# Design review of a minibinder for the TFIIB zinc-binding target

TFIIB zinc-binding target: MSDIRLVNVVPIVNGWNDAAKKNLEEAKTLMASGNHLDYNKGVVKESVAKLVSGFADDLMKAPAVDPESRRPVSHWVLQRSVAYCERCRKGYRITNGGANVLTFSYCPNCGAKMEDNNA

Starting binder: SNDDEAKAAAEFIEGLIKGIKSEVEELRKAAEEVKKEAEENPDDDLLEMIALLKAPIKAFEKMIKQLEEILEEI

Backbone model:
Amino acid sequence: MSDIRLVNVVPIVNGWNDAAKKNLEEAKTLMASGNHLDYNKGVVKESVAKLVSGFADDLMKAPAVDPESRRPVSHWVLQRSVAYCERCRKGYRITNGGANVLTFSYCPNCGAKMEDNNA
Amino acid sequence: SNDDEAKAAAEFIEGLIKGIKSEVEELRKAAEEVKKEAEENPDDDLLEMIALLKAPIKAFEKMIKQLEEILEEI
């Protein structure tokens, strides 16, 4: 099983690190100019770059969460010829010749992930 | 469990948001201190320092918004 990550974490981390790198390069240029005001600007930009890079490193360490694991979970409850979603209580008639909601991975009414009743 | 992982991730992200908000507050406080000095001793260098201290705030606020979007996905 590969590492599970938060949705959009890596693109966000990359964006923060790109901004930090840009600020750090600008800081180096400013601090090398020999101008006192430019030096002070460079110090502030360098400090900000280090803060942003630190936040990016921290975000990369966030506990991994698969967004699908946050989806509500339910089960089909079969009573006579009707299957009910346990969570939202919506019922669907089951017939031998038609679509069978027991084979659906998600409740058509509430979107809950439908687990196998035998599991 | 999955709920425990999601709770831990949410708490971690909320901690980052709090940390970034703290840095924004420090920048605002530093800019206000420079502003008070500039009111007593007007100086173009002090005005530039105020702008410099405030410039990162917008970027940090964008970072907070991005983290809040992650919280919505969790």

The 74-residue binder lays two helices across a largely helical site. Hydrophobic target residues, including I12, W16, V52, F55 and L59, lie alongside the charged K41, D58 and R70 and a loop carrying A62, P63 and V65.

All structures and binding outcomes here are computed, not measured. Each round makes replacements in the incumbent, the best binder so far, and they carry forward only where stated.

Round 1. A6Y, L16N, E23M and E48Y alter side chains that respectively graze target V65 and R70, rest on D58 and L59, meet L51 and F55, and pair with K41. Built from the starting design, the variant is predicted to be much the weaker binder. Binder Y6 gains a hydrogen bond to the target's R70 backbone, but N16 makes little contact and the salt bridge disappears, losses that probably outweigh it.

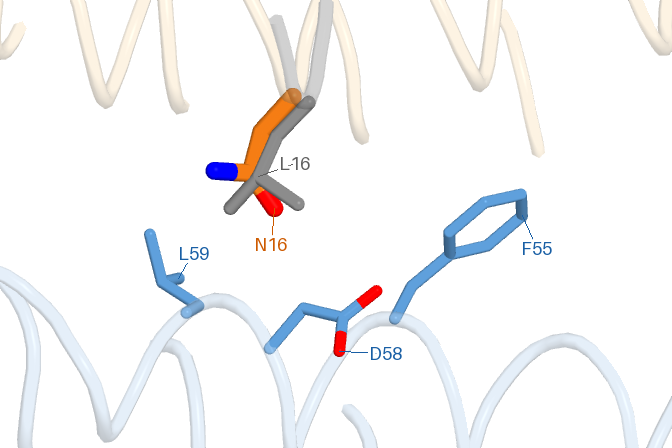
L16N beside target F55, D58 and L59, with the old side chain gray, the new one orange and target residues blue. Throughout, dashed lines are the polar contacts of just the one model drawn; the text counts only contacts that most of the models share.

Round 2. F12D, I20M, Q66L and L67V span both helices. Binder F12 lies against target D58, K61, A62 and P63, while Q66 hydrogen-bonds to target W16. With these replacements, the modelled hold loosens sharply. Binder D12 keeps only target P63, and L66 cannot form the hydrogen bond; either loss could matter.

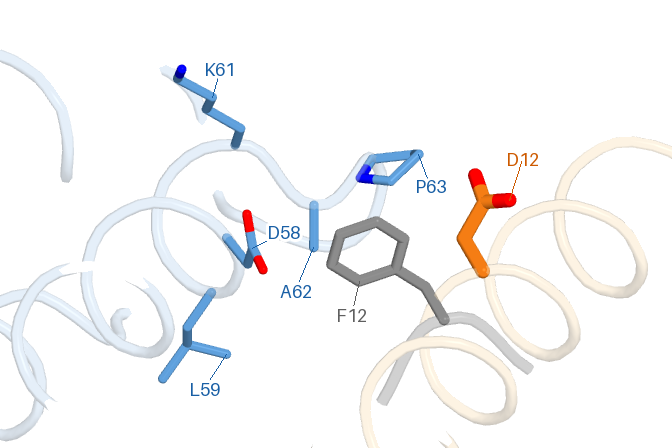
F12D beside target D58, K61, A62 and P63.

Round 3. N2A, A9L, K29R and L53F come together. Binder N2 rests on target S69, A9 grazes target P63 and V65, and the others lack stable contacts. As a result of the replacements, predicted affinity is gained, and this becomes the incumbent. Binder L9 reaches target V7 and V65, plausibly filling hydrophobic space, though binder E48 and M49 also gain contact with target L37.

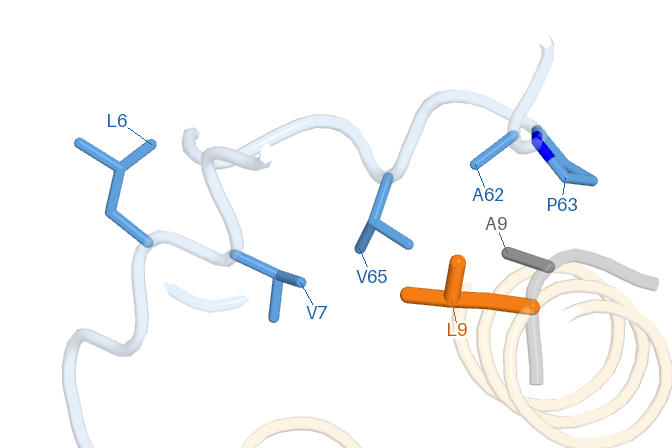
A9L beside target V7, P63 and V65.

Round 4. E5Q, F12Y and I13L alter the first helix, where E5 hydrogen-bonds to the target's D66 backbone, F12 sits by the target loop and I13 skims target L59. Afterwards, predicted affinity is about the same. Binder Y12 keeps the ring's contacts and adds a hydrogen bond to the target's D58 backbone, perhaps offset by the bond lost at position 5.

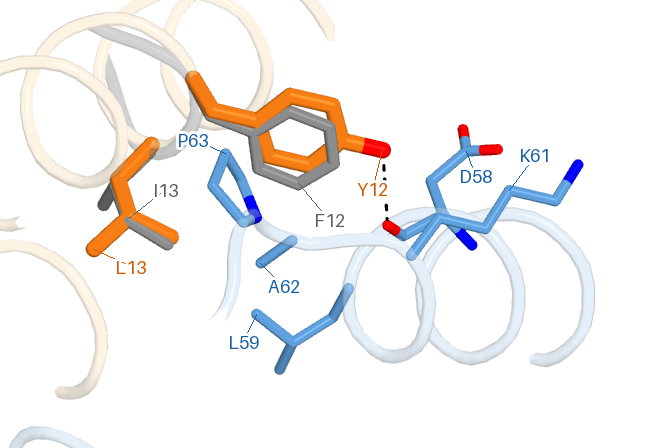
F12Y and I13L beside target D58, L59 and P63.

Round 5. A6D, F12P, F60Y and I74L replace two residues grazing target R70 and two rings, one by the target loop and one on target L51, V52 and F55. Introduced into the incumbent, they produce a large predicted loss in binding. Binder P12 retains only target P63, and Y60 makes only glancing contact. Proline may also distort the helix.

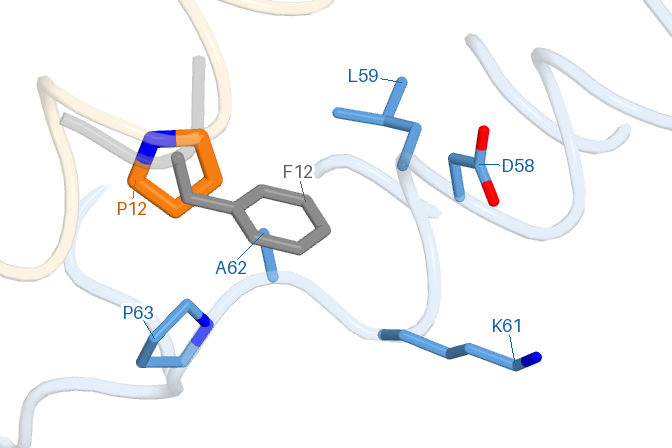
F12P beside target D58, K61, A62 and P63.

Round 6. G19R, Q66F and E72Q replace a glycine near target F55, the glutamine bonded to target W16 and a glutamate with no stable partner. Against the incumbent, the variant ranks lower for predicted binding. Binder R19 gains a salt bridge to target D58, apparently too little to cover the lost hydrogen bond and reduced packing by binder L67 and I70.

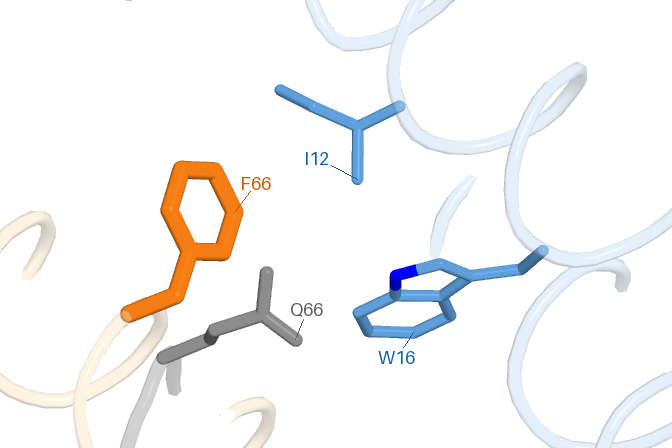
Q66F beside target I12 and W16.

Round 7. L9F, F12V, E48Q and M49L affect the first helix's contacts around target V7 and P63 and the second's around target L37 and K41. The resulting variant is predicted to be a far weaker binder. Binder F9 shifts to target V9 and A62, V12 keeps only target A62, Q48 loses the salt bridge and L49 disengages. The cost is probably shared.

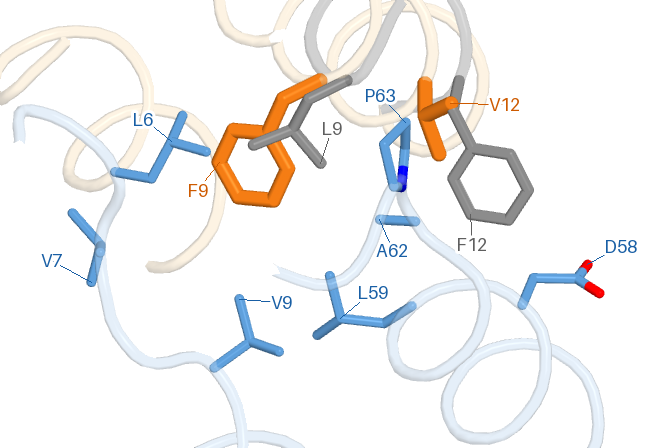
L9F and F12V beside target V7, V9, A62 and P63.

Round 8. F12T, G19D and E48F replace the ring by the target loop, the glycine near target F55 and the partner of target K41. With all three present, the hold is expected to loosen greatly. Binder T12 reaches only target A62, and F48 only target L37, suggesting that both ring coverage and charge pairing are missed.

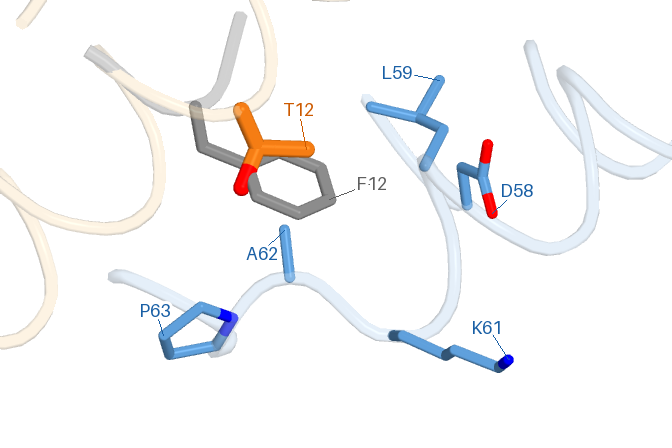
F12T beside target D58, K61, A62 and P63.

Round 9. A6V, F12L and M63L alter the alanine near target R70, the loop-facing ring and a methionine nestled against target W16, V52 and F55. As a result, much predicted affinity is lost. The variant cannot be placed reliably on the target, so contacts offer no explanation.

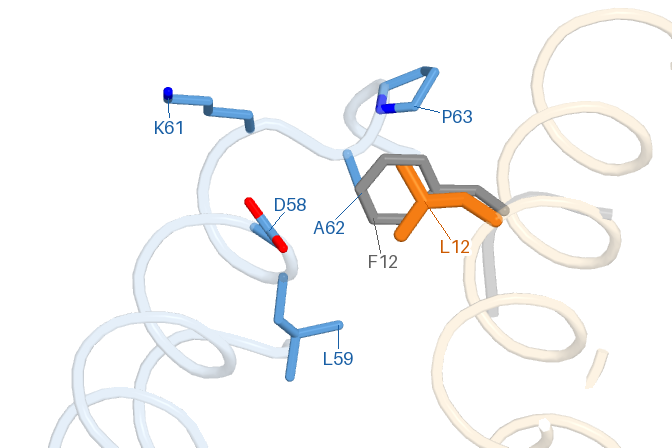
F12L with target D58, K61, A62 and P63.

Round 10. A8M, F12M, M49L and M63F involve two residues near target P63, one on target L37 and N40, and the central methionine. After these replacements, computed affinity is far lower. Binder M12 keeps only target A62, F63 misses target F55, and M8 and L49 make no lasting contact. Hydrophobic character alone seems insufficient without the matching shape.

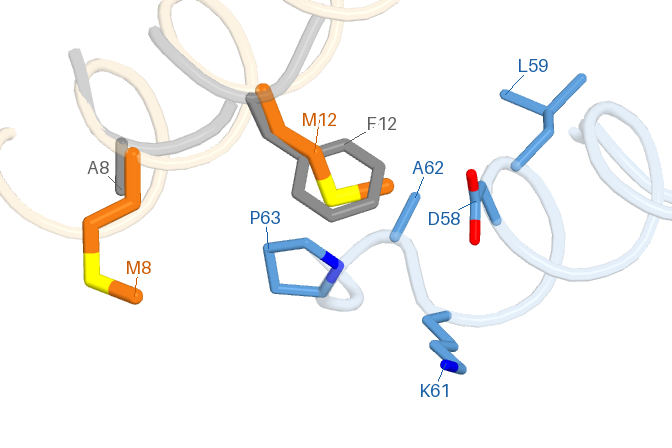
F12M and A8M beside target D58, A62 and P63.

Round 11. E48L, L52F, Q66L and I70T all fall in the second helix. Between them, the first two positions contact target L37, K41 and V44, and the others target V7, I12 and W16. Together the replacements produce a large loss in predicted binding. No dependable bound arrangement emerges, so blaming the removal of polar partners for target K41 and W16 is tentative.

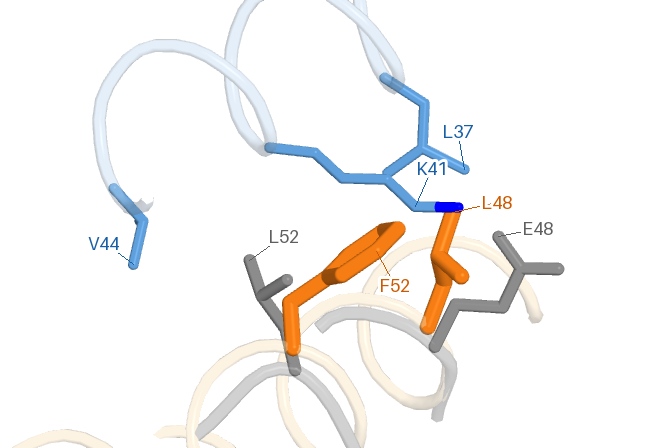
L52F and E48L laid onto the incumbent's pose, beside target L37, K41 and V44.

Round 12. Among A8T, E48K, E72K and E73N, only position 48 starts with substantial contacts, to target L37 and K41. Compared with the incumbent, the variant ranks far lower for modelled binding. Binder K48 still meets target L37 but puts a positive charge where the salt bridge was. That is a likely cause, although the other replacements also remove negative charge.

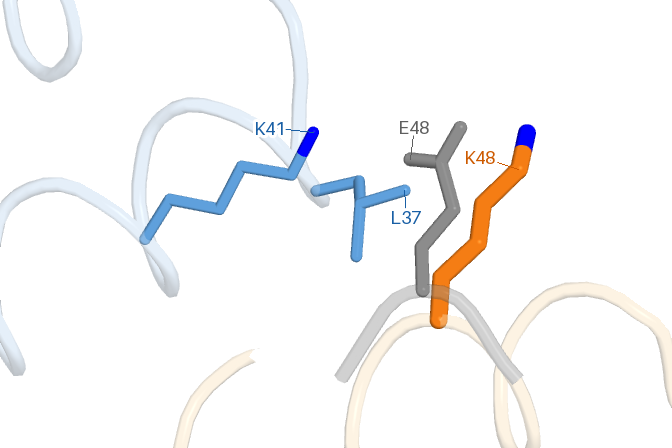
E48K beside target L37 and K41.

Round 13. A6G, L16R, E48L and L67F replace the alanine near target R70, the partner of target K41 and two leucines touching target L59. Built from the incumbent, this is predicted to be much the weaker binder. Its placement is uncertain, leaving charge or crowding near target L59 and a missing salt bridge as possibilities only.

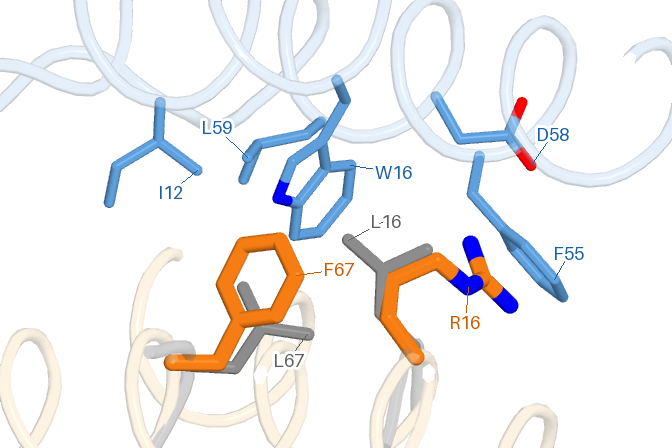
L16R and L67F laid onto the incumbent's pose, beside target W16, D58 and L59.

Round 14. M49I, L52W, F60Y and Q66Y change residues whose partners include target L37, V44, V52 and W16, respectively. With this set present, the predicted hold loosens severely. Bulkier rings may overcrowd the second helix's binding face, but there is no trustworthy structure to confirm it.

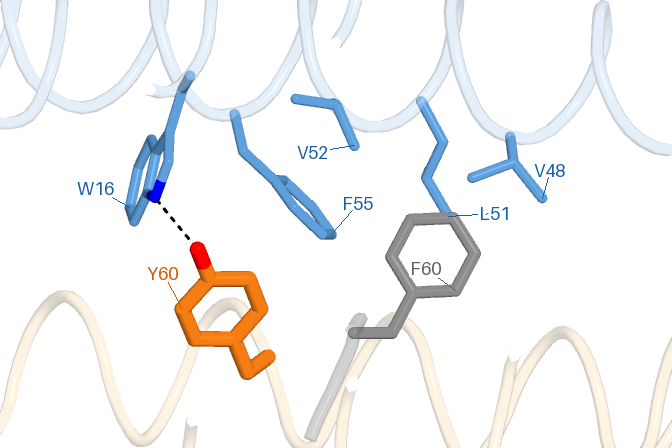
F60Y with target V48, L51, V52 and F55.

Round 15. K7R, F12Y and A59L replace the loop-facing ring and two residues without stable contacts. As a result, predicted affinity is gained, and the variant becomes the incumbent. Binder Y12 again bonds to the target's D58 backbone, binder L59 reaches target A19, and R7 stays uninvolved. Either new contact may help, but tyrosine brings no net gain in round 4, and neither is tested alone.

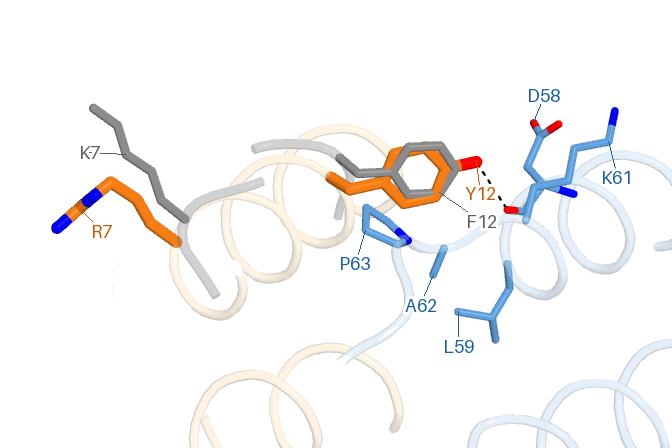
F12Y and K7R, with target D58, K61, A62 and P63.

Round 16. L16I, E61Q and E69G replace a leucine on target D58 and L59 and two glutamates lacking stable partners. Afterwards, modelled affinity is about the same, and the incumbent stays. Binder I16 preserves the leucine's contacts, suggesting that a similar aliphatic group is tolerated, although binder I74 loses its backbone hydrogen bond to target R70.

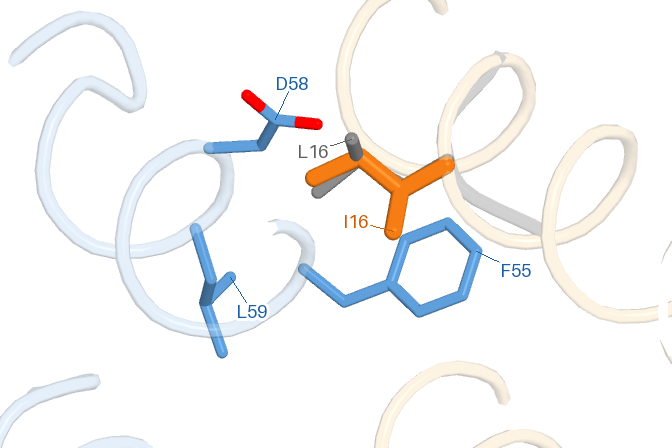
L16I beside target F55, D58 and L59.

The best design overall comes from round 15. It carries N2A, K7R, A9L, F12Y, K29R, L53F and A59L, and is predicted to bind better than the start, with a confidently modelled interface.

Final binder: SADDEARALAEYIEGLIKGIKSEVEELRRAAEEVKKEAEENPDDDLLEMIALFKAPIKLFEKMIKQLEEILEEI

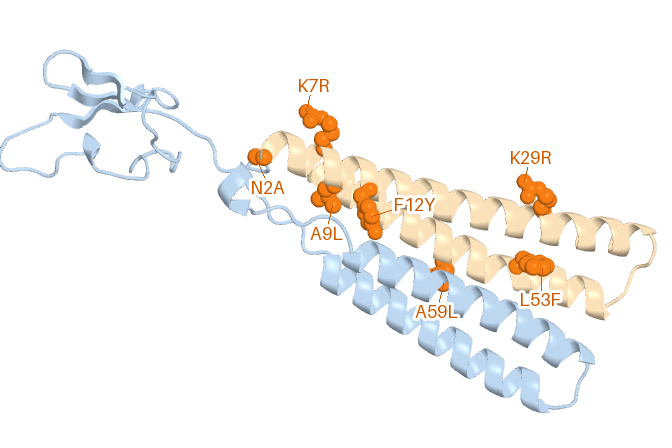
The final complex, with the target pale blue, the binder pale orange and side chains that differ from the start as orange spheres.

The predictions favor an aromatic ring at binder position 12, glutamate at 48 to pair with target K41, and glutamine at 66 to hydrogen-bond with target W16. Binder L16, I20, L52, P56, F60, M63, L67 and I70 supply the hydrophobic face, with isoleucine apparently acceptable at 16. Leucines at binder positions 9 and 59 extend that face toward target V7, V65 and A19.

Because replacements always come in groups, each preference is an inference. The predictions argue against non-aromatic residues at binder position 12, removing or reversing the charge at 48, and giving up glutamine at 66. They also suggest avoiding polar side chains at 16 and added ring bulk at 52, 60, 63 or 67.